Side-chain replacements in a minibinder against the exodeoxyribonuclease 7 small subunit

The binder covers an elongated, mostly helical surface of the exodeoxyribonuclease 7 small subunit from Actinomycetes, where leucines and aromatic rings lie among charged side chains. It is an 88-residue minibinder that meets this surface with two helices. All structures and outcomes reported here are computed predictions, plausible but not confirmed by experiment.

Target sequence: MSDAATPPDRPVDSLSYEEARDELVAIVARLEAGSATLEDSLGLWERGEALAARCQSLLDGAYARIAAKDAGEDDADAGVVGIVPEEGEDER

Starting binder sequence: SAAKKLLKYFREQLEEQAENYLSLNRFGARILQQLADSIDDDEDRERIMEKLEDFYEESMEKQEEAIEKMEEILEELEEELEEEEEED

Here is the predicted structure of the unmutated complex.
């Protein structure tokens, strides 16, 4: 699916918020299931911590934009952060 | 409106983030225990545990700070959501 190289872990810094959140949720679910080996669990835990930090950073940025948008009233997306639902889920 | 949907979505993400931090914290403690049990050499075990405890403690401090900030943000978002419903 990706390039010719095997699909390695993507750098956490390159992930969008939704990508990081989805992977974090999947990691938590795997750890709760208890089926991973100790070595795999350690790696999952370390990556989970990095993903949580990524999500936190993006949420902080989105909050700052929401606060600034209060003055501008600019309903559009944040642009930099993929926190808004994409898709034309438009409903009334 | 789109702004209301954004605020509700953001609130849900903050709540999920807090749950994920708590889960990682619990698993981190469990992983440290299992790792300590699997290392035979006492000196290696002690050295590794000390480094991991430092990492774990730093992570807990970051989580505590983040949770405090998230609680403040969640309270503010709840007020914004009420204003949005009122204005409609």
């Amino acid at each position: 699916m990706s390039d010719a190289a095997t699909p390695p872990d993507r750098p956490v810094d390159s992930l969008s918020y939704e990508e990081a959140r989805d992977e974090l949720v999947a990691i938590v679910a795997r750890l709760e299931a208890g089926s991973a080996t100790l070595e795999d669990s350690l790696g999952l835990w370390e990556r989970g911590e990095a993903l949580a930090a990524r999500c936190q950073s993006l949420l902080d940025g989105a909050y700052a934009r929401i606060a600034a948008k209060d003055a501008g009233e600019d309903d559009a997306d944040a642009g930099v952060v993929g926190i808004v639902p994409e898709e034309g889920e438009d409903e009334r | 409106s789109a702004a209301k949907k954004l605020l509700k979505y953001f609130r849900e993400q903050l709540e999920e983030q807090a749950e994920n931090y708590l889960s990682l914290n619990r698993f981190g403690a469990r992983i440290l225990q299992q790792l300590a049990d699997s290392i035979d050499d006492d000196e290696d075990r002690e050295r590794i545990m000390e480094k991991l405890e430092d990492f774990y403690e730093e992570s807990m401090e970051k989580q505590e700070e983040a949770i405090e900030k998230m609680e403040e943000i969640l309270e503010e978002l709840e007020e914004e959501l009420e204003e949005e419903e009122e204005e409609d």

Each step makes several replacements in the parent, the best design so far, so explanations involving any single residue are inferences.

In step 1, Q13R/L35F underperforms the starting design in silico. On the binder's first helix, Gln13 hydrogen-bonds to target Tyr17 and Arg21, and Leu35 rests against target Leu38. The variant cannot be placed reliably, but an arginine at position 13 could repel target Arg21.

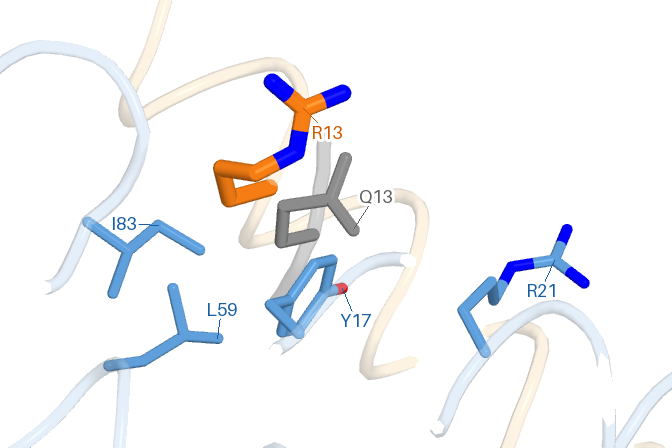
Q13R near target Tyr17 and Arg21, with the old side chain gray, the new one orange and target residues blue. These views use one predicted model apiece and draw its polar contacts as dashes; the description keeps to bonds found in a majority of the models.

Predicted affinity decreases sharply with Q34L/L35F/Y56D in step 2. The parent's Gln34 and Leu35 both touch target Leu38, while its second-helix Tyr56 lies against target Trp45. The new binding geometry is uncertain, though a short, charged aspartate seems a poor substitute for a ring beside tryptophan.

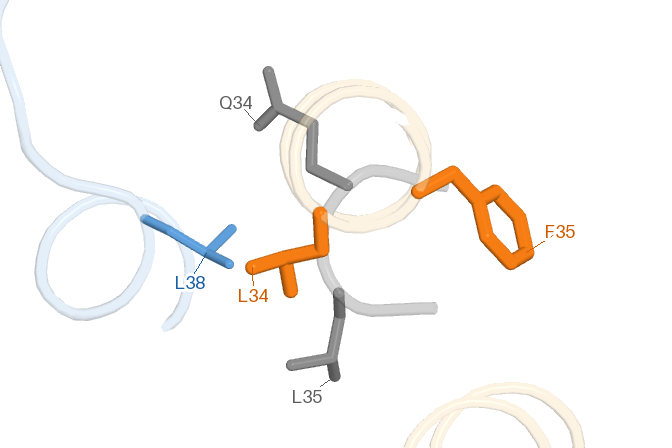
Q34L and L35F beside target Leu38, overlaid on the parent's pose.

Step 3, F10K/G28Y/Y56E, also underperforms by a wide margin in silico, leaving no dependable arrangement. Charges replace two binder rings: Phe10, which contacts target Leu59, Tyr63 and Ile83, and Tyr56. Binder Gly28 only grazes target Trp45, and a tyrosine there may lack room.

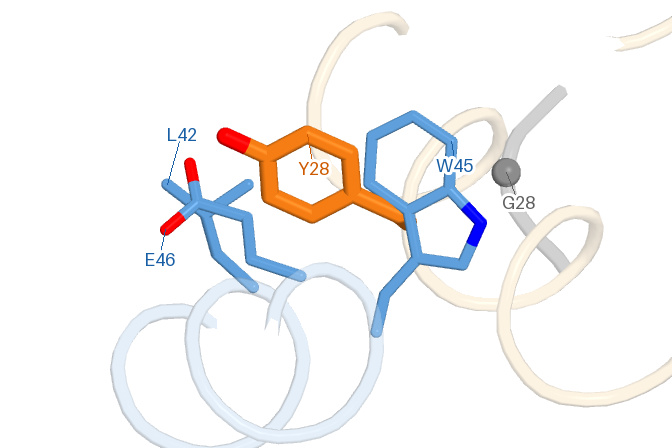
G28Y with target Leu42, Trp45 and Glu46, overlaid on the parent's pose.

F10E/S59F, in step 4, brings a large decrease in predicted affinity. Although the resulting contacts are unclear, glutamate presumably suits the nonpolar surroundings of binder position 10 poorly, and phenylalanine cannot keep the hydrogen bond from binder Ser59 to target Glu49.

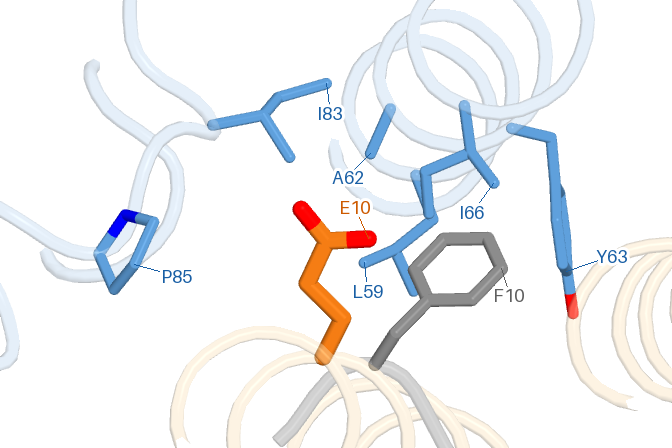
F10E among target Leu59, Tyr63, Ile66 and Ile83.

In step 5, F10W/E76N underperforms in silico and has no well-defined placement. Tryptophan keeps binder position 10 aromatic but may be too bulky, while asparagine may be too short to preserve the hydrogen bond from binder Glu76 to target Tyr63.

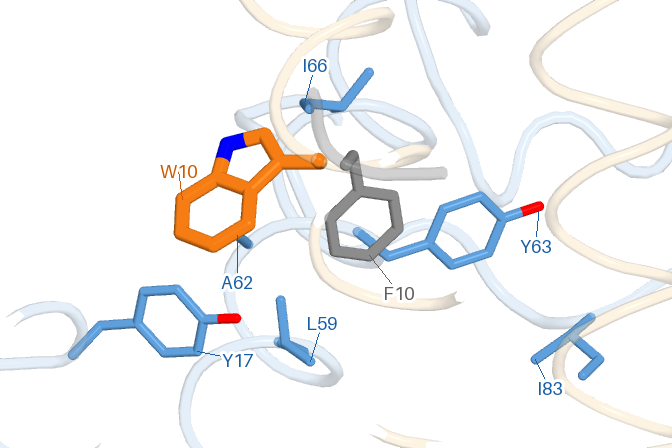
F10W among target Tyr17, Leu59, Tyr63 and Ile66.

With L7W/G28W/E76L in step 6, predicted affinity decreases steeply. Tryptophans replace binder Leu7, next to target Ile66, and the tiny binder Gly28, while leucine at position 76 cannot hydrogen-bond to target Tyr63. Crowding is plausible, but the modelled complex is too uncertain to show it.

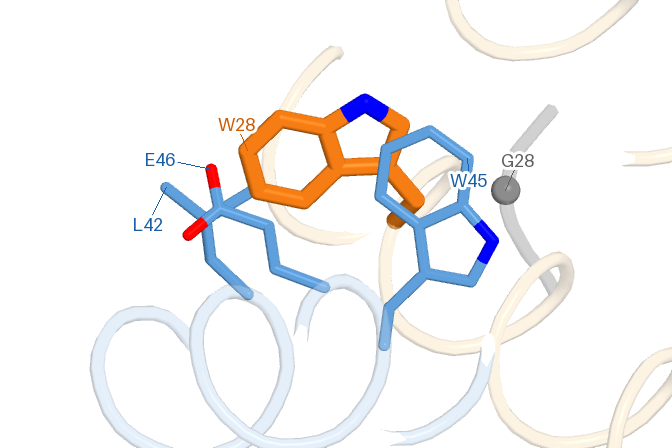
G28W with target Leu42, Trp45 and Glu46, overlaid on the parent's pose.

A2L/L14V underperforms in silico at step 7, again without a trustworthy geometry. Binder Ala2 has no persistent contact, whereas binder Leu14 leans on target Leu59. Valine's shorter reach and lower helix propensity therefore offer the likelier explanation.

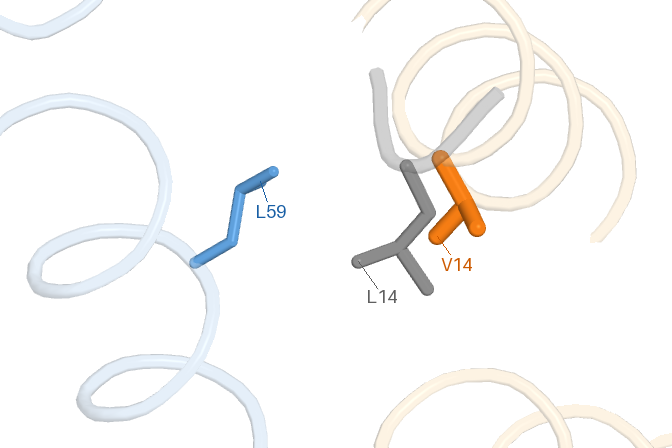
L14V beside target Leu59.

Step 8, Q13L/Y21L, decreases predicted affinity. Binder Leu13 touches target Tyr17 and Leu59 but forfeits glutamine's hydrogen bonds to Tyr17 and Arg21. Binder Leu21 scarcely reaches target Ala52, which the tyrosine covered, and binder Leu24 loses contact with target Glu49. The added nonpolar contact apparently cannot repay these losses.

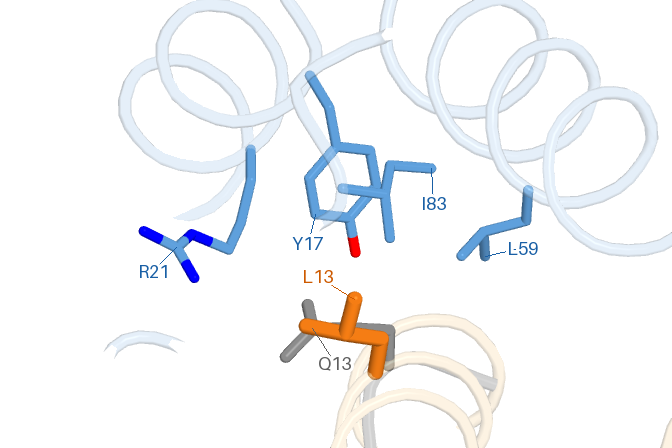
Q13L with target Tyr17, Arg21 and Leu59.

In step 9, L14Y/F55Y outperforms the starting design in silico and becomes the parent. Binder Tyr14 retains the contact with target Leu59 and adds hydrogen bonds to the backbone of Leu59 and Asp60 and to the Asp60 side chain. Binder Tyr55 stays on target Trp45 but leaves Glu49. Elsewhere, binder Tyr21 gains a hydrogen bond to target Gln56, while binder Glu76 loses its bond to target Tyr63. The benefit probably comes from Tyr14, whose ring preserves packing while its hydroxyl reaches polar partners.

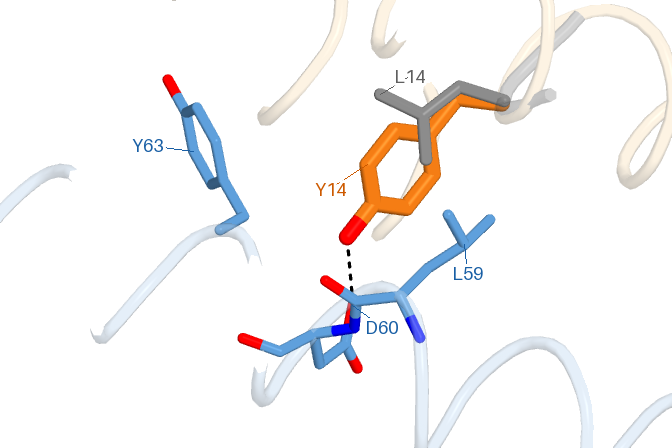
L14Y with target Leu59, Asp60 and Tyr63.

Predicted affinity decreases with K5H/L24F in step 10. Binder Leu24 sits against target Trp45, Gly48 and Glu49; phenylalanine leaves Glu49 and spreads onto target Leu24, Ile27, Val28 and Leu31. Binder His5, however, gives up lysine's salt bridge to target Glu91. That loss, or strain from the larger ring, may outweigh the broader packing.

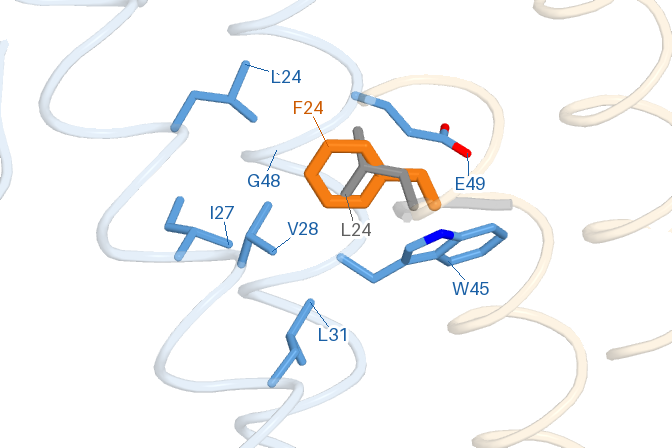
L24F among target Leu24, Val28, Leu31 and Trp45.

Step 11, Q17L/Q63D, greatly increases predicted affinity, and both replacements are carried forward. Where the parent's Gln17 touches target Cys55, leucine fits against Ala52, Cys55 and Gln56, suggesting that this central patch prefers a nonpolar partner. Binder Asp63 trades a hydrogen bond to target Glu49 for a like-charge approach, and binder Ser59 also loses its bond to Glu49, so the leucine probably drives the gain.

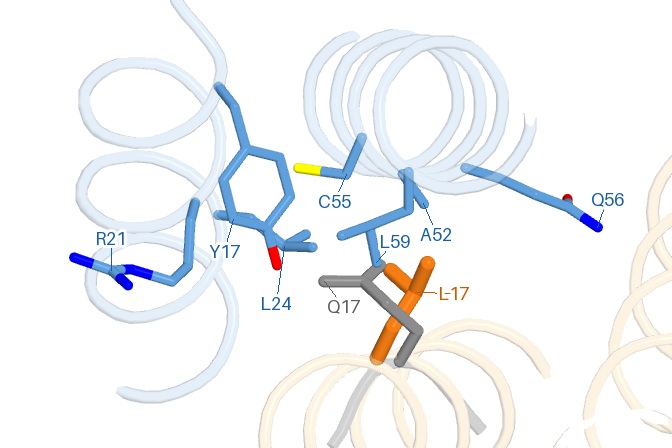
Q17L with target Ala52, Cys55 and Gln56.

F10L/L35A/I73L underperforms the new parent in silico at step 12. Binder Leu10 keeps target Ala62, Tyr63 and Ile66 but no longer reaches Leu59, and binder Ala35 only brushes target Leu38. Binder position 73 still meets target Tyr63. Thinner packing is a likely cause.

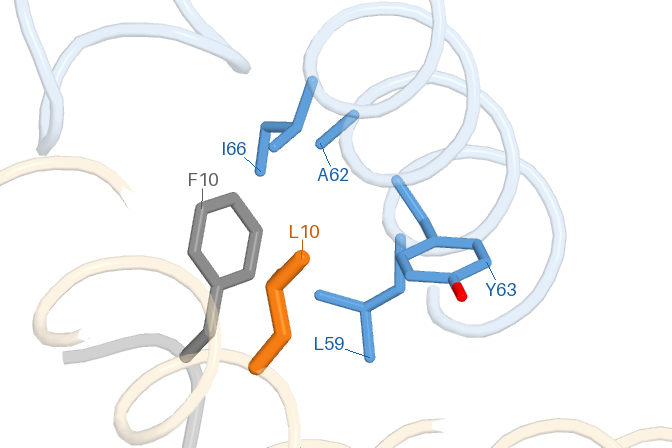
F10L among target Leu59, Ala62, Tyr63 and Ile66.

In step 13, Y14L/N20L/Q34E decreases predicted affinity. Binder Leu20 adds target Val25 to the existing contacts with Leu24 and Val28, and binder Glu34 remains on target Leu38. Restoring leucine at binder position 14 removes the hydrogen bonds to target Leu59 and Asp60, which is the most evident cost.

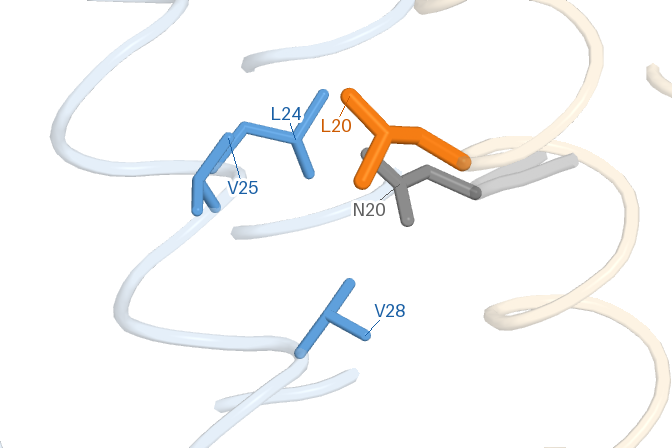
N20L with target Leu24, Val25 and Val28.

Step 14, Y55E/D63E, underperforms in silico. Binder Glu55 abandons the tyrosine's contact with target Trp45, and binder Glu63 touches target Glu49 while retaining the same negative charge. Exchanging a ring for another acid near this acidic site is probably unfavorable.

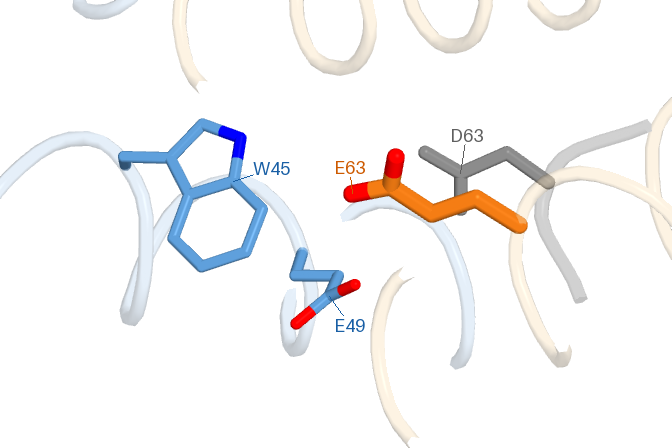
D63E near target Trp45 and Glu49.

With L35F/I73A in step 15, predicted affinity decreases. Binder Phe35 contacts target Leu38 just as leucine does, but binder Ala73 hardly reaches target Tyr63. New contacts from binder Ala66 and Met70 to target Gln56 seem not to compensate for the missing isoleucine.

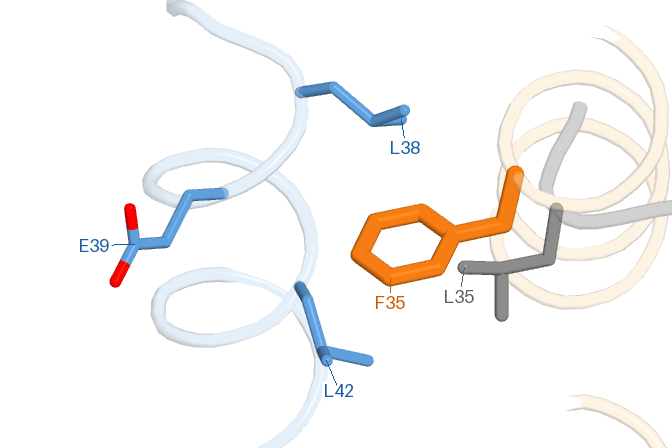
L35F near target Leu38, Glu39 and Leu42.

Y14H/E80L, in step 16, underperforms heavily in silico. Binder His14 still touches target Leu59 but makes none of tyrosine's hydrogen bonds, and binder Tyr21 loses its bond to the backbone of target Ala53. Binder Glu80 has only a marginal contact to lose, which points to the shorter ring at position 14.

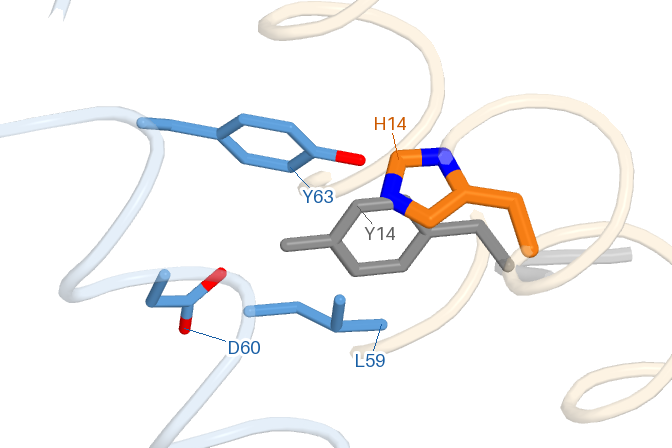
Y14H with target Leu59, Asp60 and Tyr63.

Predicted affinity increases with F27I/K69H/E80M in step 17, and this variant becomes the parent. Binder Ile27 keeps target Leu31 and Glu32 and adds Trp45. Binder His69 replaces a salt bridge to target Asp60 with a hydrogen bond and packing, while binder Met80 remains peripheral. Either Ile27 or His69 could explain the gain, which comes despite binder Asn20 and Leu24 losing packing against target Val28 and Trp45, respectively.

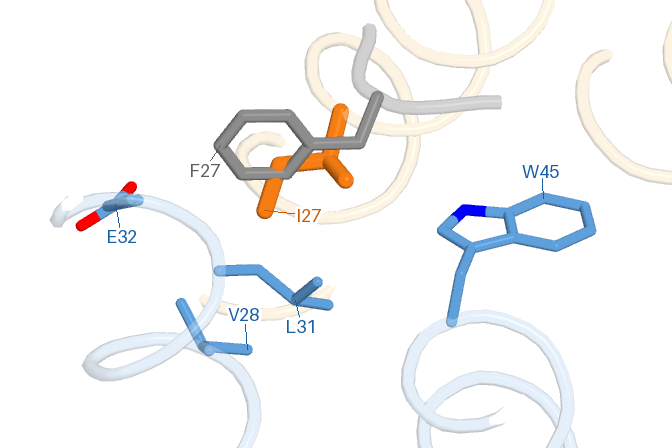
F27I among target Val28, Leu31, Glu32 and Trp45.

In step 18, Y9W/L35A leaves predicted affinity essentially unchanged, and the parent is retained. Binder Trp9 contacts target Tyr17 and Leu59 instead of Ile83, binder Ala35 still meets target Leu38, and binder Leu24 regains its packing with target Trp45. The replacements may each be neutral or may offset one another.

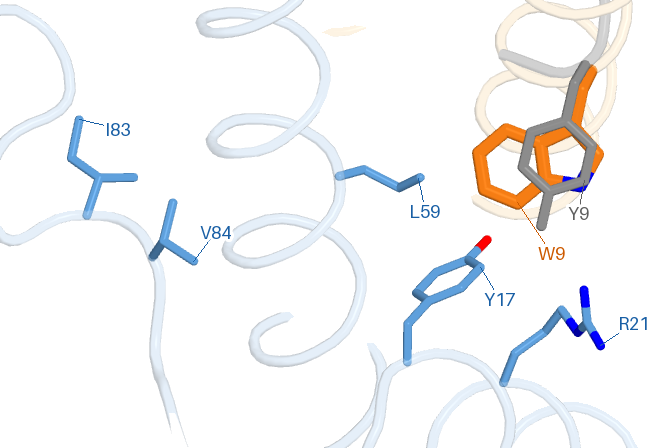
Y9W with target Tyr17, Leu59 and Ile83.

The best design is that of step 17. It carries L14Y/Q17L/F27I/F55Y/Q63D/K69H/E80M, has a confidently modelled interface and far outperforms the starting design in silico.

Final binder sequence: SAAKKLLKYFREQYEELAENYLSLNRIGARILQQLADSIDDDEDRERIMEKLEDYYEESMEKDEEAIEHMEEILEELEEMLEEEEEED

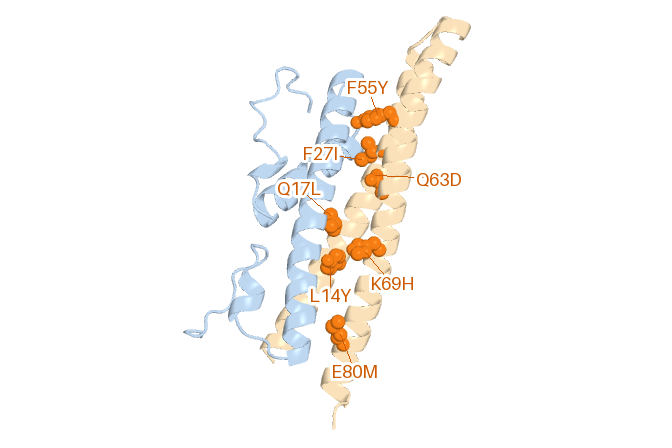
The final complex, with the target pale blue, the binder pale orange and side chains that differ from the start as orange spheres.

The predictions favor a first helix that combines fitted nonpolar side chains with specific hydrogen bonds. Binder Phe10 covers the target patch from Leu59 to Ile66, binder Leu17 meets target Ala52 and Cys55, and binder Leu24, Ile27 and Ile31 surround target Trp45. Polar groups appear preferable where they have partners: binder Gln13 for target Tyr17 and Arg21, binder Tyr21 for target Gln56, and especially binder Tyr14 for target Asp60. On the second helix, the favored design places Tyr55 and Tyr56 against target Trp45, His69 against target Asp60 and Ile73 against target Tyr63.

With the caveat that no replacement is tested alone, the predictions disfavor charges in place of the binder's rings at positions 10, 55 and 56, large rings at Gly28, and shorter side chains at positions 14, 21 and 73. Extra bulk at binder position 35 shows no benefit, and binder Asp63, close to target Glu49, is more plausibly tolerated than helpful.